Client: How does a nanobody grip a largely helical surface where nonpolar side chains lie among polar and acidic ones? My target is an AtuA-like ferredoxin-fold domain-containing protein.

Target: MKKIQLKKIAHARSGDKGDSSNVGLIAYKQEYYPILCAQVTPEAVRRHFSKIANGPVDRYEVPNLLALNFIIHDSLGGGGTESLKTDAQGKTHGMGLLEMEIEVPDDLIVA

Starting nanobody: DVQLVESGGGLVQPGGSLRLSCAASESISGISYLAWYRQGPGEQRELVAVIYKGGSTLYADSVKGRFTISRDNAKNMVYLLMSNLRPEDTAVYYCNRSPNAPWGQGTQVTVSS

The predicted pose of the binder on its target:
């Protein structure tokens, strides 16, 4: 197993409304999808965003799109804004999620 | 093209063990990964375990330390050894080679006293 950032095997899209963030995480290839499912758990996402996430994280699998969809509750500082939220460095939650480290097989070809 | 048939399910008491089998109609040595999934009553199908052709494995957190996935390329078989079974493990178990491949009928595992 080797450690890589999630961005090497997936892309992400994010949005928000109210106190919650939606993040879609989409594998580039089907052999990457089980890695996402096994490692990008609600608990892993909550830990990754521990500075800003005050509520639960829900995960929904969308296998026909090779995707996981996350709802990160209470992650926007109690705001009622309808704008896209960012962290202290100006990153969207999707950009931030892609920095997560995950383990992949040593022989897995990644771009 | 590759058909996968699950077997080995049954009724078992909590704390018990079962080994599930997944028989392939063709060689599995070139398949990049094989996986076990499960679907409990009223739940979405979830990943349980993965084995890659290089031998690396991944497990869902809920089964780590209790379940072991293995493959036997010579016999075209994938196995799931389930130990220390709990009622929460009750589900139909499926093996599959990709998220979009057709699903088989699965094999029912019921953990109940």
């Amino acid at each position: 197993m080797k450690k890589i950032q999630l961005k090497k095997i997936a892309h992400a899209r994010s949005g928000d409304k109210g106190d919650s963030s939606n993040v879609g995480l989409i594998a580039y290839k089907q052999e990457y999808y089980p890695i996402l499912c096994a490692q990008v758990t609600p608990e892993a996402v909550r830990r990754h965003f521990s500075k800003i996430a005050n509520g639960p994280v829900d995960r929904y699998e969308v296998p026909n799109l090779l995707a996981l969809n996350f709802i990160i509750h209470d992650s926007l500082g109690g705001g009622g804004t309808e704008s896209l939220k960012t962290d202290a460095q100006g990153k969207t939650h999707g950009m931030g999620l892609l920095e997560m480290e995950i383990e992949v097989p040593d022989d897995l070809i990644v771009a | 093209d590759v058909q996968l048939v699950e077997s080995g399910g049954g009724l078992v008491q909590p704390g018990g063990s079962l080994r599930l089998s997944c028989a392939a109609s063709e060689s599995i040595s070139g398949i990049s990964y094989l996986a076990w999934y499960r679907q409990g009553p009223g739940e979405q199908r979830e990943l349980v375990a993965v084995i890659y052709k290089g031998g690396s494995t991944l497990y869902a957190d809920s089964v780590k330390g209790r379940f072991t996935i293995s493959r036997d390329n010579a016999k075209n078989m994938v196995y799931l050894l389930m130990s220390n079974l709990r009622p929460e493990d009750t589900a139909v178990y499926y093996c599959n080679r990709s998220p979009n491949a057709p699903w088989g009928q699965g094999t029912q595992v019921t953990v109940s006293s």

Consultant: It must cover the nonpolar patches without stranding polar groups. The structures and binding effects here are plausible, but all are computed rather than measured. Numbering is sequential along each chain, with no antibody scheme.

Client: Suppose the binder carries Y52→A in CDR2. Does it bind more poorly?

Consultant: Yes, far more poorly by prediction. The tyrosine lies against target I35 and P105 and hydrogen-bonds to the backbone of E31. Alanine yields no reliable complex, probably because a methyl cannot cover that patch.

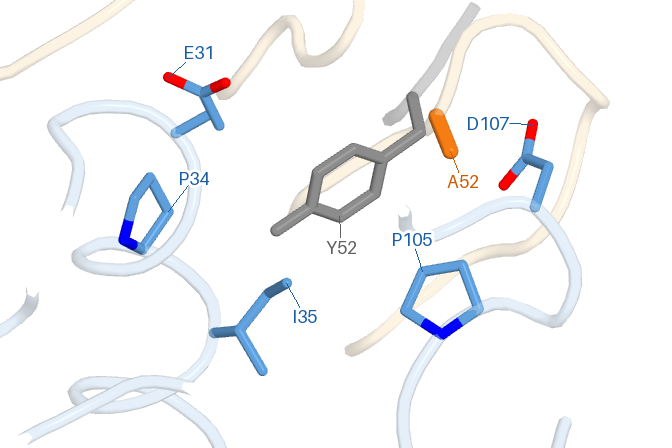
Y52→A near target E31, I35 and P105, with the old side chain gray, the new one orange and target residues blue. In every panel, a dashed line is a polar contact in that particular model; a bond that most other predictions lack is treated as absent in the text.

Client: Would Y52→F outcompete the parent sequence?

Consultant: Yes, plausibly; predicted binding improves. Phenylalanine gives up the hydrogen bond but still covers target I35 and P105, suggesting that the ring matters more than the hydroxyl. This becomes the parent sequence.

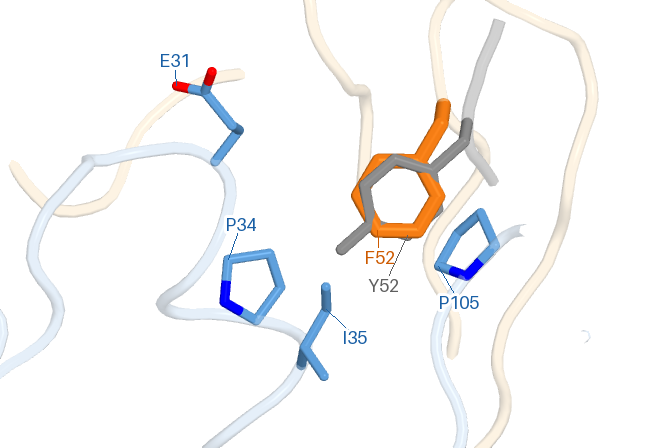
Y52→F near target E31, I35 and P105.

Client: Assess Y33→N, S56→M and N100→Y together, one in each CDR. Is affinity gained or lost?

Consultant: A large loss is predicted. Binder N33 bonds to the target's E31 backbone but abandons P34, while M56 spreads from target P105 onto M1, E103 and V104. Binder Y100 touches target Q30, N64 and L66 but lacks asparagine's bond to the N64 backbone. No single swap can be blamed.

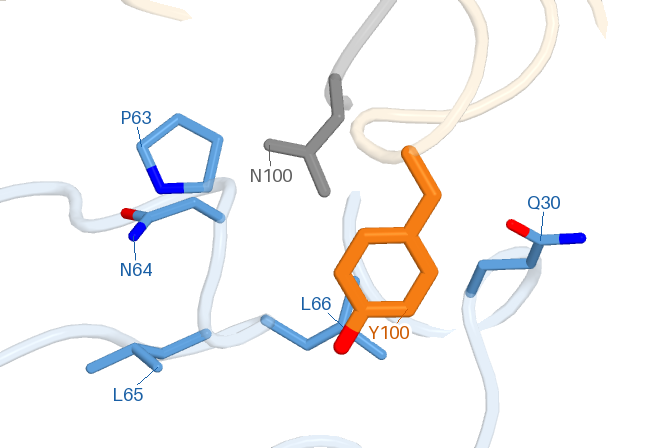
N100→Y near target Q30, N64 and L66.

Client: Should S32→R in CDR1 go into affinity maturation?

Consultant: It is optional; predicted binding is about the same. Serine only grazes target E31, whereas arginine forms a salt bridge with it. Competition from water may offset that attraction. The parent sequence stays.

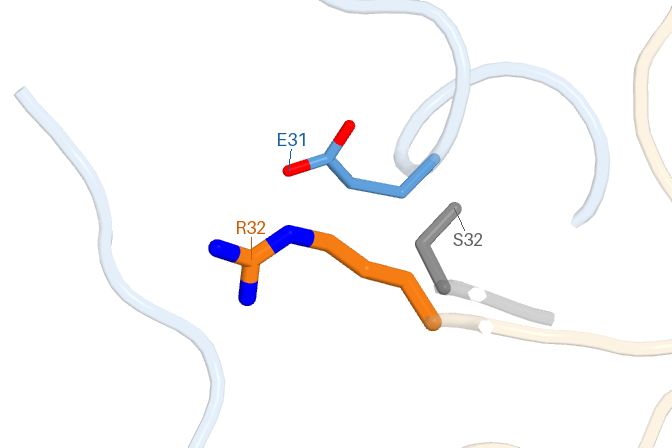
S32→R beside target E31.

Client: Suppose the next step brings Y33→A and S56→A. Is the binder poorer?

Consultant: No, it is predicted to be better. Binder A33 keeps target E31 but releases P34, and A56 still meets target P105. Binder Q44, in the framework, gains target Y60 and a bond to the E61 backbone. Binder S98 gains a bond to target Q30, though N100 loses its bond to N64. Smaller side chains may let the nanobody settle differently. Both swaps carry forward, sharing the credit.

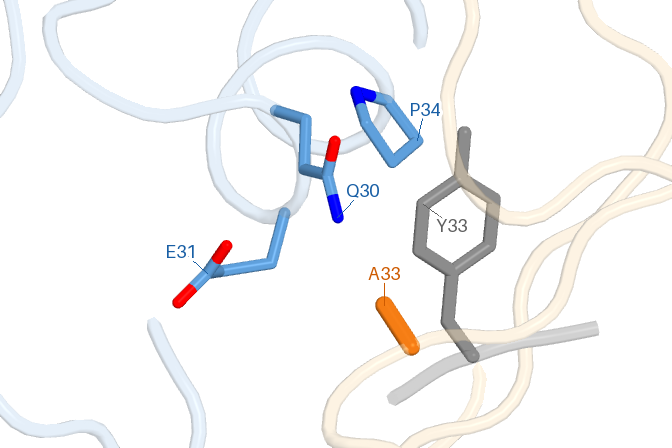
Y33→A near target Q30, E31 and P34.

Client: Would Y59→V, at the end of CDR2, outcompete the parent sequence?

Consultant: No, it is expected to lose badly. Tyrosine only brushes target A38 and valine makes no lasting contact, which hardly explains the drop. Perhaps the tyrosine supports the nanobody's own structure.

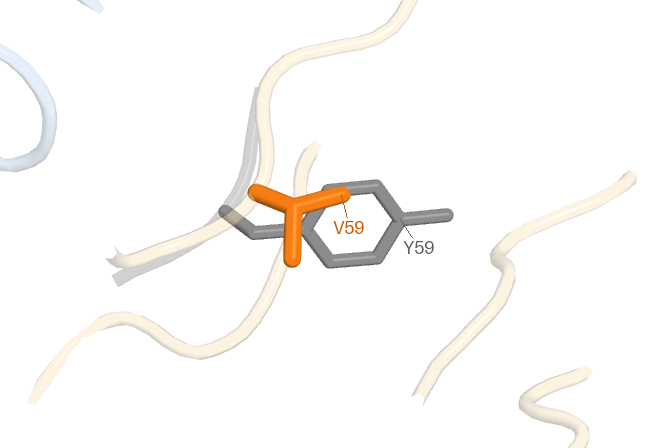
Y59→V, with no target residue close enough to draw.

Client: Do V50→M in CDR2 and S98→A in CDR3 gain or lose affinity?

Consultant: They likely lose a great deal, by prediction. Binder M50 extends from target P34 to A38, and A98 trades serine's bond with target Q30 for contact with P34. The nanobody shifts, and its Q44 leaves target Y60 and E61. Crowding or the missing bond could be responsible.

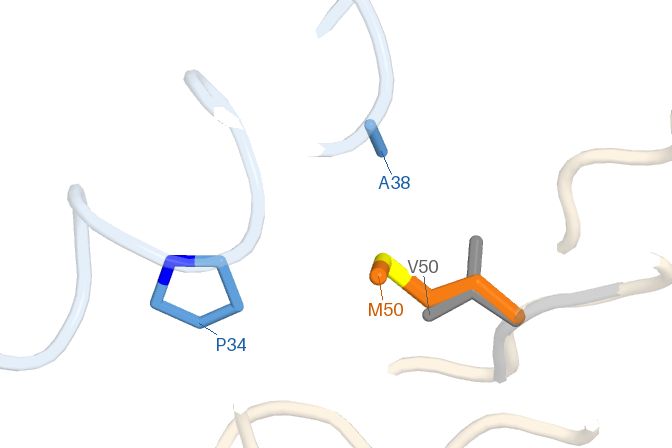
V50→M near target P34 and A38, with the old binder laid onto the new pose.

Client: Should F52→Y, A56→V and P99→E go into maturation together?

Consultant: No, they seem to undermine predicted binding severely, leaving no dependable pose. In the parent sequence, F52 and A56 share target P105, and P99 in CDR3 nestles against target Y33, P63 and L66. A charge may suit that nonpolar patch poorly, but the swaps are not separated here.

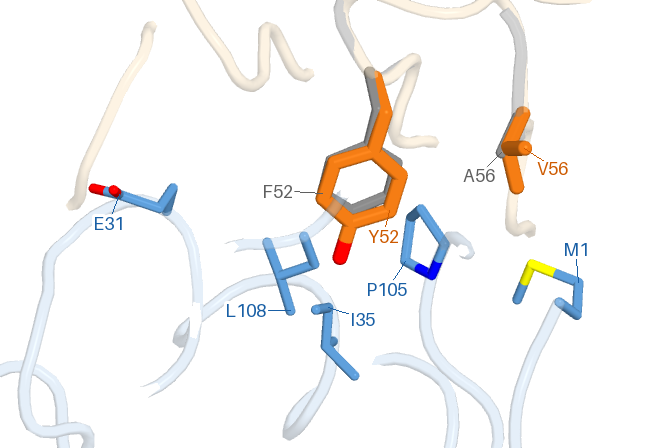
F52→Y and A56→V near target M1, I35 and P105, with the variant laid onto the earlier pose.

Client: Suppose S32→R, R97→Y and P99→Y are present. Is binding poorer?

Consultant: No, it is modelled as about equal. Binder R32 forms a salt bridge with target E31, Y97 bonds through its backbone to Q30, and Y99 keeps proline's partners while adding Q30 and P34. However, binder S98 loses target Q30, and N100 loses N64 and L66. Gains and losses may cancel, and nothing carries forward.

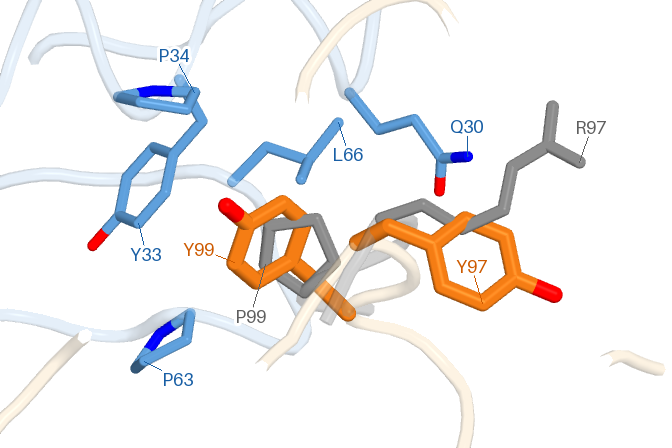
P99→Y and R97→Y near target Q30, Y33, P63 and L66.

Client: Would A56→L with N100→Y outcompete the parent sequence?

Consultant: No, it is predicted to fall far behind, with no convincing complex. Binder A56 normally touches target P105, and N100 lies against target N64 and L66. Enlarging both positions has gone badly before, so space may be tight at either.

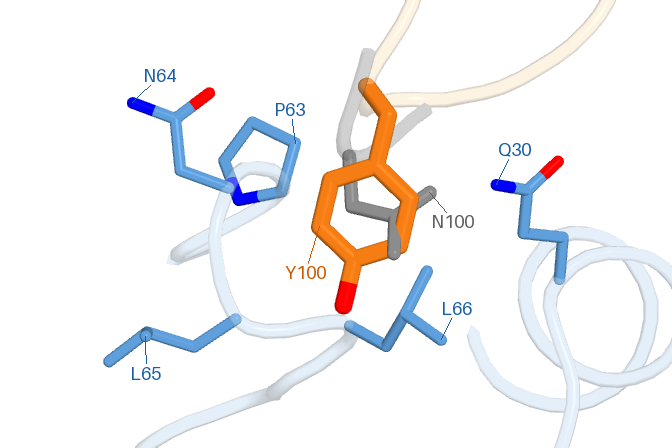
N100→Y near target Q30, N64 and L66.

Client: Assess F52→V with S98→A for affinity.

Consultant: A steep loss is expected, and no trustworthy pose emerges. The swaps remove the binder's ring from target I35 and P105 and its hydroxyl from target Q30. Either could matter.

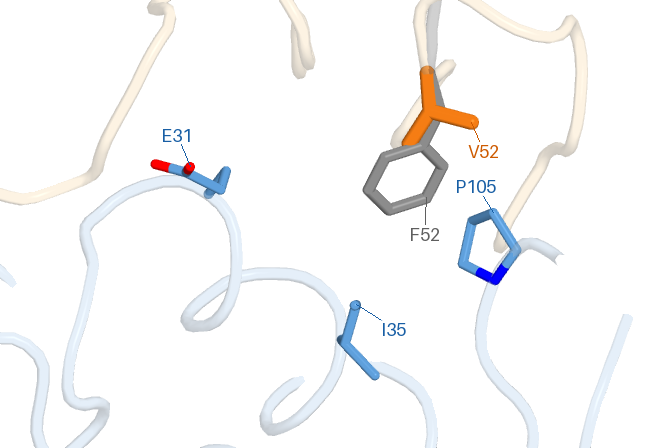
F52→V near target E31, I35 and P105, with the variant laid onto the earlier pose.

Client: Should F52→Y alone go into maturation?

Consultant: It is optional; computed binding seems unaffected. Tyrosine keeps target I35 and P105 and restores the bond to the E31 backbone. Phenylalanine stays, although its earlier advantage does not show in this background. The result also points to A56→V or P99→E as the trouble in their combined step.

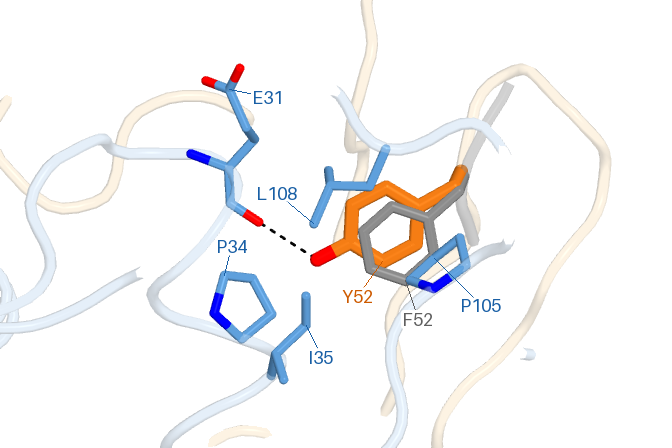
F52→Y near target E31, I35 and P105.

Client: Suppose F52→I is present. Is the binder poorer?

Consultant: Yes, much poorer by prediction, with no reliable placement. Isoleucine is hydrophobic too, so covering target I35 and P105 seems to take the reach and flat face of a ring.

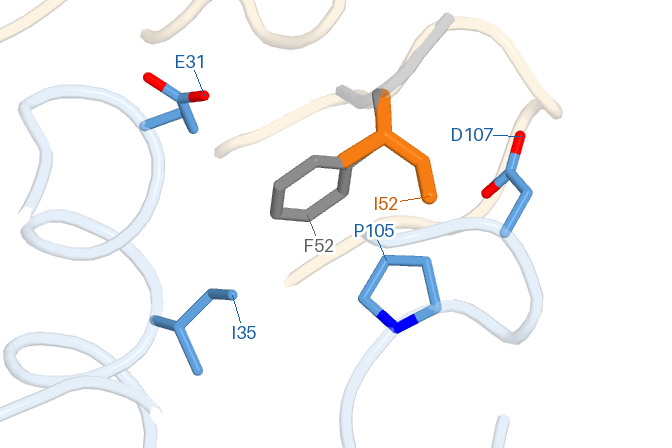
F52→I near target E31, I35 and P105, with the variant laid onto the earlier pose.

Client: Would S32→R, R97→Y and A101→G together outcompete the parent sequence?

Consultant: Yes, plausibly; predicted binding rises, though the contacts do not say why. Binder R32 touches target E31 without a salt bridge, Y97 grazes Q30 as arginine did, and position 101 stays clear of the target. Glycine might let CDR3 relax, but no swap is isolated. All three enter the parent sequence.

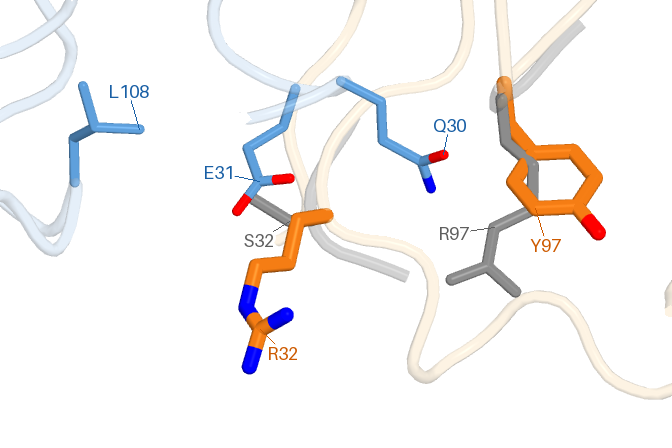
S32→R and R97→Y near target Q30 and E31.

Client: In this background, does F52→Y gain or lose affinity?

Consultant: Likely neither; predicted affinity holds. The ring keeps target I35 and P105, and the bond to E31 returns. Binder Y97 gains a backbone bond to target Q30, while L58 leaves target M1. The hydroxyl again seems dispensable, and F52 stays.

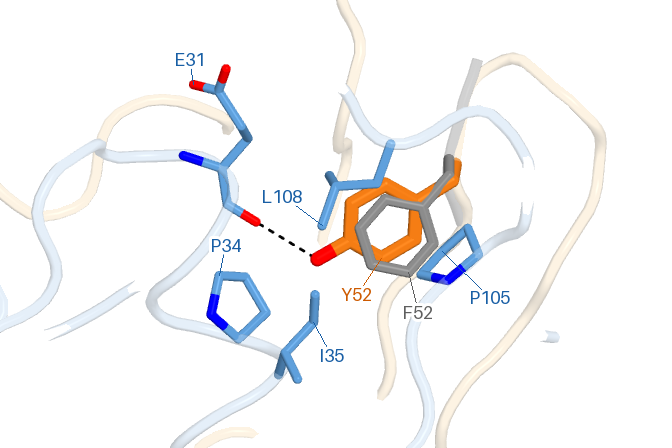
F52→Y beside target E31, I35 and P105.

Client: Should P99→I go into maturation?

Consultant: No, it is predicted to weaken binding sharply. Isoleucine still meets target Y33, P63 and L66, and its backbone bonds to Q30. But binder Y37 loses target Y33, L58 loses A38, and N100 loses its backbone bond with P63. Since tyrosine was tolerated here in combination, I suspect isoleucine's branched shape more than its size.

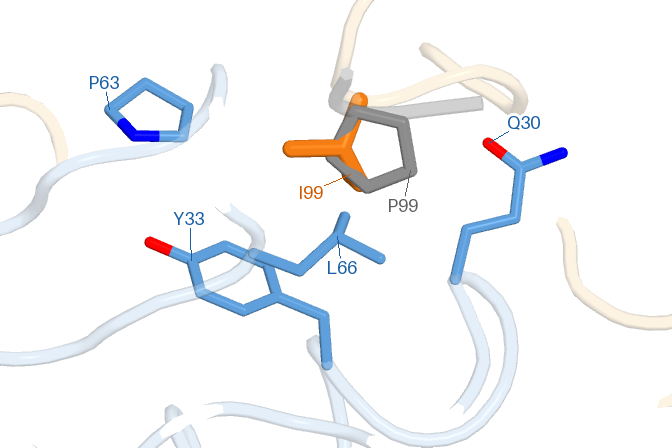
P99→I near target Q30, Y33, P63 and L66.

Client: Which design comes out best overall?

Consultant: The one carrying S32→R, Y33→A, Y52→F, S56→A, R97→Y and A101→G, which is predicted to bind far better than the start, with a confidently modelled interface.

Final nanobody: DVQLVESGGGLVQPGGSLRLSCAASESISGIRALAWYRQGPGEQRELVAVIFKGGATLYADSVKGRFTISRDNAKNMVYLLMSNLRPEDTAVYYCNYSPNGPWGQGTQVTVSS

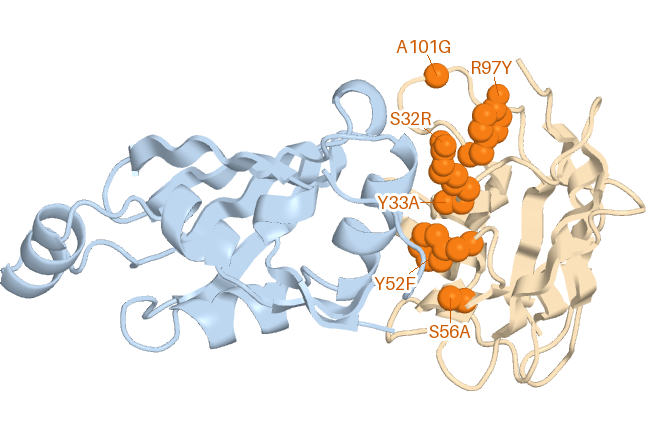
The final complex, with the target pale blue, the binder pale orange and side chains that differ from the start as orange spheres.

Client: What does this target want from a binder?

Consultant: The predictions favor an aromatic ring, phenylalanine or tyrosine, at binder position 52 over target I35 and P105. They favor binder P99 against target Y33, P63 and L66, with N100 beside it bonding to the P63 backbone. The binder's nonpolar L47, V50 and L58 cover the helix around target P34, I35 and A38, and its polar Q44 bonds to the strand backbone at target R59 and E61. Alanines at binder 33 and 56 are favored as a pair, and R32, Y97 and G101 as a group.

The predictions argue against small or branched aliphatic residues at binder 52, isoleucine at 99 and valine at 59. Bulk at 50, 56 or 100, alanine at 98 and glutamate at 99 are suspect, though seen only in combinations. An extra salt bridge or hydrogen bond to target E31 brings no predicted gain by itself.